The target is a lysozyme from Lactococcus: MKVGTKGLNLIKEYEGCRLTAYDIGDGMITIGWGHAESKSSTSLVAGVTTWSQAKADAQLVSDLVSYENAVSGFFTRSFNQSQFDALVSFAYNLGGGVFDKYGWSRTASDSWICSQMILYV

The binder starts as this nanobody, numbered sequentially along its chain: EVQLAESGGGLVEPGGSLRLSCAASGRTSSIIVMGWGRQAPGKQRELVATINSRGLTAYVDSVKGRFTISRDNAKNTVYLQMNSLKPEDTAVYYCNAAYKDRGGGLDLSWGQGTQVTVSS

Predicted starting complex, target first:
Amino acid sequence: MKVGTKGLNLIKEYEGCRLTAYDIGDGMITIGWGHAESKSSTSLVAGVTTWSQAKADAQLVSDLVSYENAVSGFFTRSFNQSQFDALVSFAYNLGGGVFDKYGWSRTASDSWICSQMILYV
Amino acid sequence: EVQLAESGGGLVEPGGSLRLSCAASGRTSSIIVMGWGRQAPGKQRELVATINSRGLTAYVDSVKGRFTISRDNAKNTVYLQMNSLKPEDTAVYYCNAAYKDRGGGLDLSWGQGTQVTVSS
Repeated sequence: MKVGTKGLNLIKEYEGCRLTAYDIGDGMITIGWGHAESKSSTSLVAGVTTWSQAKADAQLVSDLVSYENAVSGFFTRSFNQSQFDALVSFAYNLGGGVFDKYGWSRTASDSWICSQMILYV
Repeated sequence: EVQLAESGGGLVEPGGSLRLSCAASGRTSSIIVMGWGRQAPGKQRELVATINSRGLTAYVDSVKGRFTISRDNAKNTVYLQMNSLKPEDTAVYYCNAAYKDRGGGLDLSWGQGTQVTVSS
């Protein structure tokens, strides 16, 4: 399952987009809609590398694949599009391992999931 | 960078009550949520109760109406009041905290655990 247009827009609203690479001192170089690469392995150069808006948008879709896989691979139940988008956004903000690390159930109910997510807002 | 210390576990008869405490230290201002998980022998750890700084709570269904999580923000301490205890509640109870690390990401801390045993 893939994030829908409404979910993409929500993630973009939260992340903000910068088209020139930057460094906030976390060991990563960041560009676009929050795309980050390790300083030790990246060709991105803070203050120098630039992307078009189209490149930033394409990279976000590509970056979301691992989080989409994290949601689909962890849960053994199905979700509607809105639920799936919310879970991918949650994993994107907190890390793809959040469900396993925090001990969520693979069959967690809608109400339980909502009650957990609202705690982080 | 957040350390957690649990206390209050013990042996209790079915129907009895216990109150667990968990004190947080270190970078406590960065804590977003605190809570309790438990792990019974041969089972995976499950999240039992969670509370945020505004006092919103969440519980696993099996403890709703019996367990109450509460927070003393001044002491950076959370409590789990466990009433109407059942043998099925027997587990090691672990305090947890989710907090923002210095890079803005999320980290999780778990305490060392406190044993709760419910048996006659």

All structures and outcomes here come from computer prediction, and none is measured.

## Round 1

What happens with N96Y, at the base of the binder's CDR3?

It is disfavored by the calculation. N96 has no consistent target contact, and with tyrosine the complex cannot be modelled reliably. The larger ring may crowd the loop's base, but the contacts offer no explanation. The starting design remains the template, the best design so far.

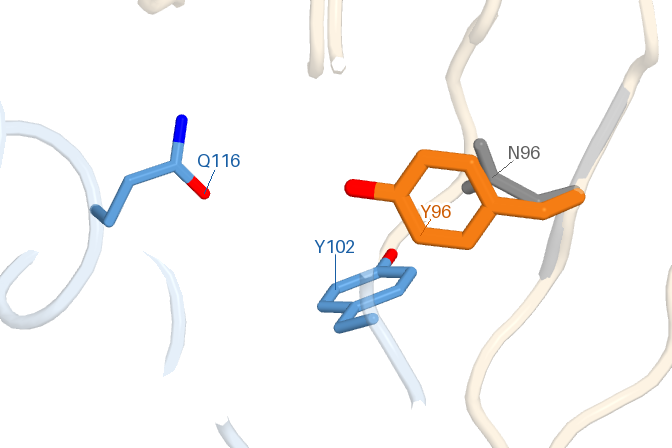
N96Y, overlaid on the earlier pose, with target Y102 and Q116; close-ups show old side chains in gray, new ones in orange and target residues in blue. These views use one predicted model apiece and draw its polar contacts as dashes; the text goes by what most predictions agree on, which may be fewer bonds.

## Round 2

How do the CDR3 mutations N96K, L106I and L108V fare together?

The trio is predicted to be harmful and is dropped. In the template, L106 rests against target L94, and L108 against target K101 and Y102. The variant has no dependable placement, so the added charge cannot be separated from the two reshaped hydrophobic side chains.

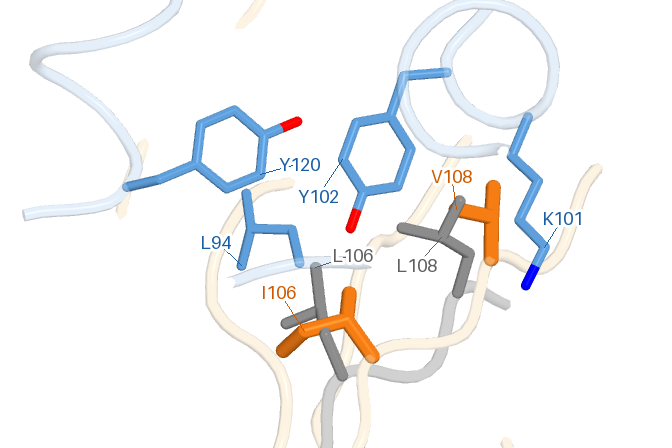
L106I and L108V with target L94, K101, Y102 and Y120.

## Round 3

What does L106H do in CDR3?

It is favored by the calculation and enters the template. Histidine keeps leucine's contact with target L94 and adds a hydrogen bond to the backbone of target N93. A ring that can both pack and hydrogen-bond seems to suit this spot. Elsewhere, binder D107 gains a salt bridge to target K101, while binder T50 loses touch with target L119.

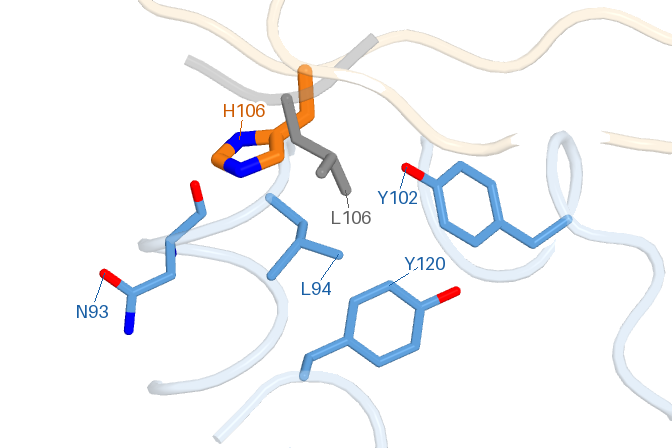
L106H with target N93, L94, Y102 and Y120.

## Round 4

What is the effect of combining A98D, K100R and L108I in CDR3?

This combination is predicted to be helpful, and all three mutations are carried forward. A98 simply lies against target Y102, whereas aspartate also hydrogen-bonds to it and reaches target Y120. I108 keeps leucine's contacts with target K101 and Y102, and neither residue at binder position 100 engages the target steadily. Framework W110 also settles against target Y102. The new hydrogen bond is a plausible cause, though no mutation is tested alone.

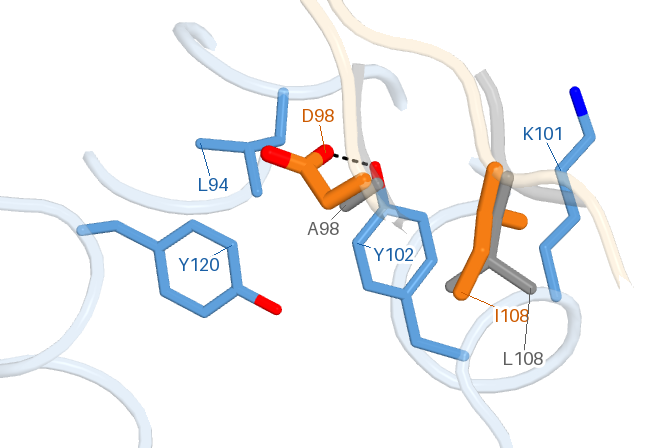
A98D and L108I with target L94, K101, Y102 and Y120.

## Round 5

How does the design respond to T50N and L56Y in CDR2, plus D107E in CDR3?

The calculation strongly disfavors the set, and it is discarded. N50 keeps threonine's hydrogen bond to target Q116 and adds contact with target L119. Y56 retains target I118 but loses leucine's contact with L119. E107 forms a salt bridge to target K101, which D107 only grazes in the template, and binder D98 gains a hydrogen bond to target Y120. These mostly attractive changes do not explain the decline.

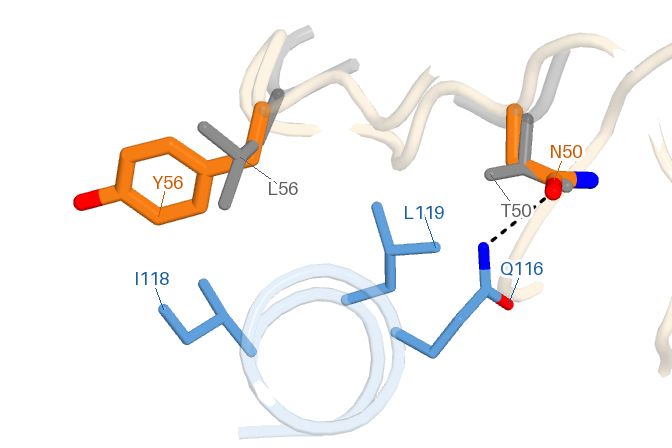
T50N and L56Y with target Q116, I118 and L119.

## Round 6

What comes of S53T in CDR2?

It is predicted to be harmful, so serine stays. Neither side chain makes lasting contact with the target. The extra methyl group might disturb the loop's shape, but the interface gives no reason.

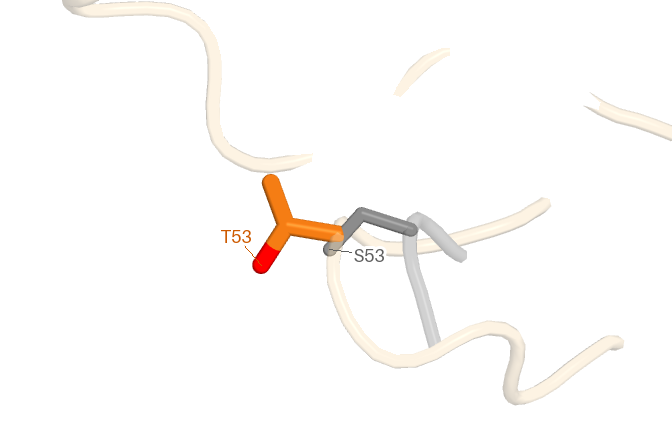
S53T, with no target residue near enough to draw.

## Round 7

How do V33A in CDR1 and H106F and I108F in CDR3 perform?

Together they are strongly disfavored by the calculation and are not kept. Template V33 sits against target L119 and Y120, H106 against L94, and I108 against K101 and Y102. The variant cannot be placed with confidence. Shrinking one hydrophobic contact while enlarging the others may spoil the fit.

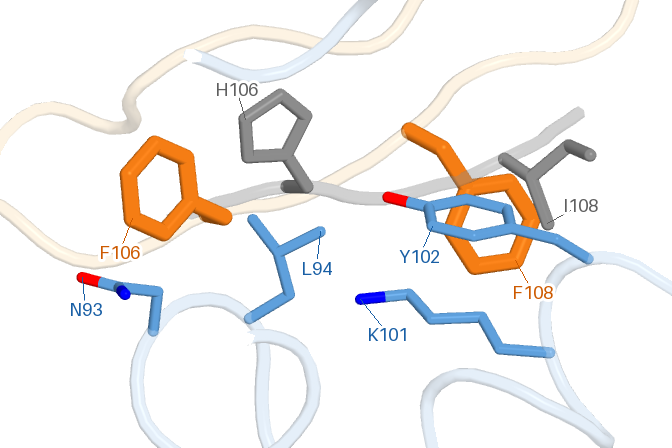
I108F and H106F with target N93, L94, K101 and Y102.

## Round 8

What follows from I32L and V33L in CDR1, with T50V in CDR2?

The change is predicted to be very harmful, and the template stands. Binder I32 only brushes target L119, but V33 nestles against L119 and Y120, and T50 hydrogen-bonds to target Q116. Valine lacks the hydroxyl for that bond. With no trustworthy model of the complex, this is only one possible cause.

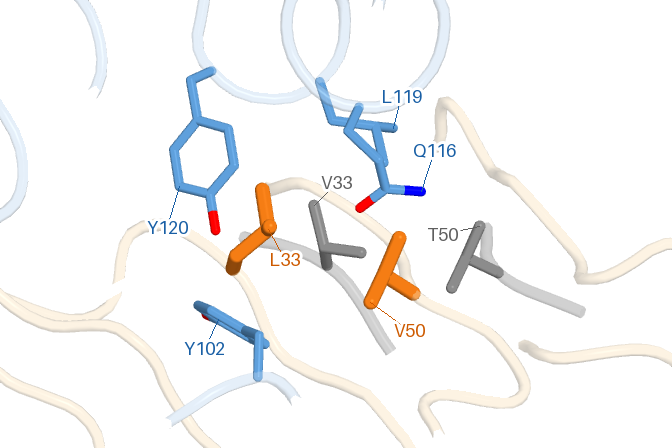
V33L and T50V with target Y102, Q116, L119 and Y120.

## Round 9

What if N52Y in CDR2 is joined by D98I and H106L in CDR3?

These mutations are heavily disfavored by the calculation and set aside. Template N52 lies against target L119 and hydrogen-bonds to its backbone, D98 bonds to target Y102, and H106 touches target L94. The variant's binding mode is uncertain. Replacing compact polar groups with bulkier or nonpolar ones probably costs hydrogen bonds.

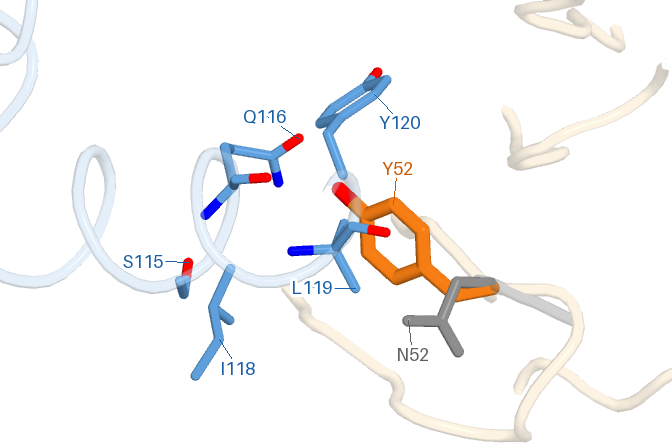
N52Y, overlaid on the earlier pose, with target S115, Q116, I118, L119 and Y120.

## Round 10

How does D107E in CDR3 fare by itself?

It is predicted to be very harmful, so aspartate is retained. D107 lightly touches target K101 and Y102, while the longer glutamate holds no steady contact here. It also appears in round 5, where the design fares poorly despite a salt bridge. Side-chain length may therefore matter more than reaching the lysine.

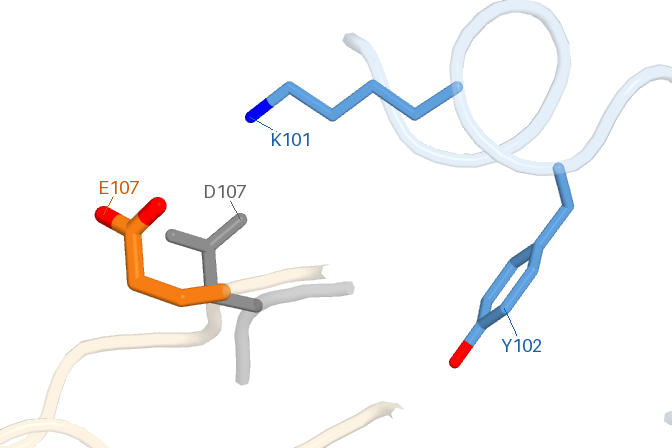
D107E with target K101 and Y102.

## Round 11

What does R54W do in CDR2?

The swap is predicted to be harmless but brings no gain, and arginine stays. R54 hydrogen-bonds to the backbone of target V121, which tryptophan merely skims. That bond appears dispensable.

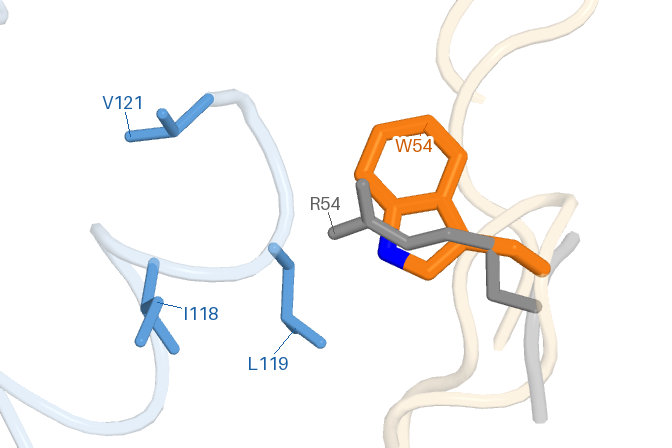
R54W with target I118, L119 and V121.

## Round 12

What is the outcome of D98E in CDR3?

It is strongly disfavored by the calculation and is left out. D98 hydrogen-bonds to target Y102 and fits against both Y102 and Y120. With glutamate, no reliable complex emerges. The charge is unchanged, which suggests that one extra methylene is too much for this site.

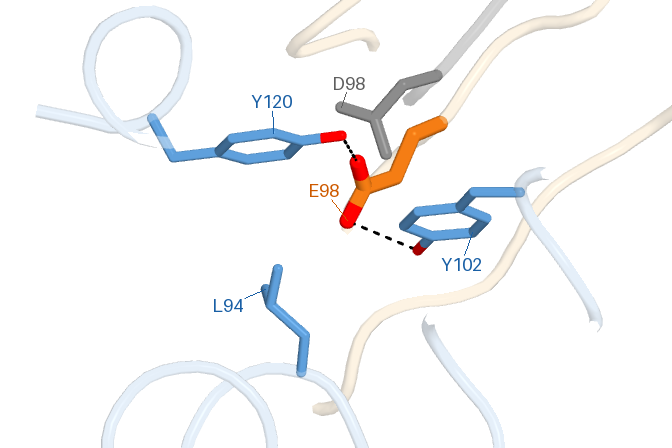
D98E with target L94, Y102 and Y120.

## Round 13

How do V33L, N52E and D98N, one in each CDR, work together?

They are predicted to be very harmful, and none is adopted. The nanobody sits differently on the target. L33 keeps target Y120 but loses L119, and E52 trades asparagine's hydrogen bond and packing at L119 for contact with target V121. N98 still bonds to target Y102 but no longer lies against the tyrosines. Losing hold of L119 may matter, though no single mutation can be blamed.

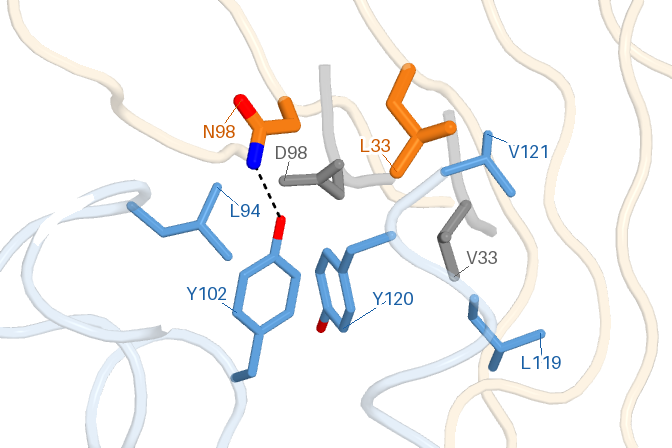
D98N and V33L with target L94, Y102, L119, Y120 and V121.

## Round 14

What happens with V33I alone in CDR1?

The calculation disfavors it by a wide margin, so valine remains. Isoleucine touches the same target residues, L119 and Y120, while binder D98 switches from packing against Y120 to hydrogen-bonding with it. The added carbon may nudge a snug arrangement, but such modest contact changes hardly account for the size of the drop.

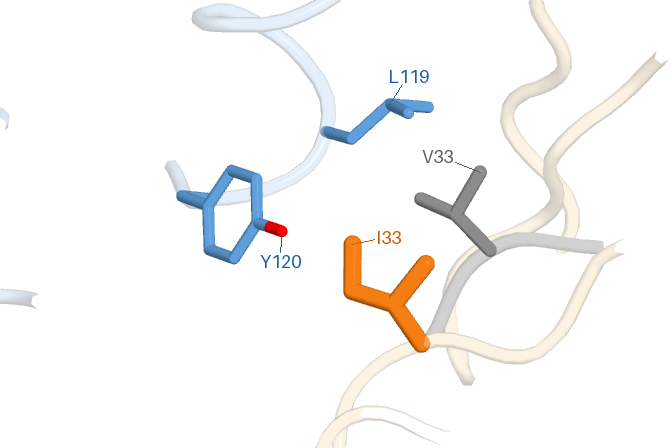
V33I with target L119 and Y120.

## Round 15

What is the effect of Y99F in CDR3?

It is predicted to be helpful and joins the template. Neither ring contacts the target consistently, so the interface does not explain the gain. Removing the hydroxyl might influence how the loop presents neighboring D98.

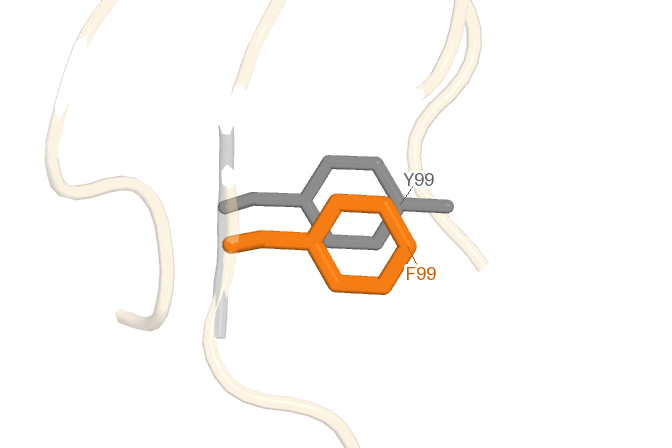
Y99F, with no target residue near enough to draw.

## Round 16

How does V33I in CDR1 fare alongside D98Y and G103H in CDR3?

The set is strongly disfavored by the calculation and is not kept. I33 adds target Y102 to valine's contacts. Y98 gives up aspartate's bond to Y102 and contact with Y120, instead bonding to the backbone of target L94 and lying against target L94, V98 and Y102. Binder position 103 only grazes target D26 either way.

Elsewhere, binder A58 gains contact with target L119 as L56 loses it. Binder L47 parts from target G103, and D107 loses a backbone hydrogen bond to target Y102. Extra bulk seems to rearrange the interface, although V33I is already costly alone.

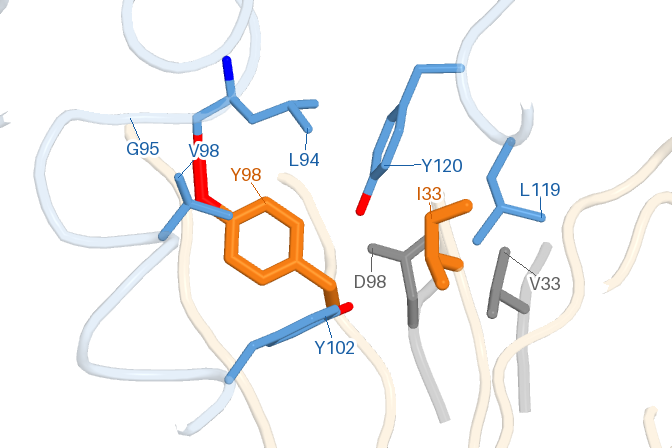
D98Y and V33I with target L94, G95, V98, Y102, L119 and Y120.

## What the target wants

The best design comes from round 15 and carries A98D, Y99F, K100R, L106H and L108I: EVQLAESGGGLVEPGGSLRLSCAASGRTSSIIVMGWGRQAPGKQRELVATINSRGLTAYVDSVKGRFTISRDNAKNTVYLQMNSLKPEDTAVYYCNADFRDRGGGHDISWGQGTQVTVSS

The calculation favors it greatly over the start, with moderate confidence in the modelled interface.

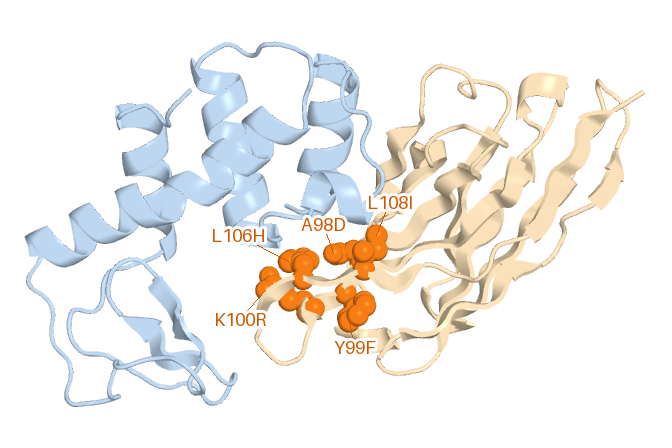
The final complex, with the target pale blue, the binder pale orange and side chains that differ from the start as orange spheres.

Around target Y102, the predictions favor a short, hydrogen-bonding aspartate at binder position 98, with I108 and W110 packed alongside. Binder D107 pairs with target K101, and histidine at 106 supplies a polar ring against target L94. Framework L47 covers target Y102, G103 and W112.

Along the target helix spanning S115 to Y120, the modelled fit relies on compact binder residues. V33 meets L119 and Y120, N52 bonds to the L119 backbone, and T50 bonds to Q116. L56 provides hydrophobic contact with I118 and L119, and A58 sits against S115.

Binder position 54 tolerates tryptophan, and phenylalanine is preferred to tyrosine at 99. The predictions argue against lengthening binder V33, D98 or D107 by even one carbon, and against tyrosine at 96 or threonine at 53.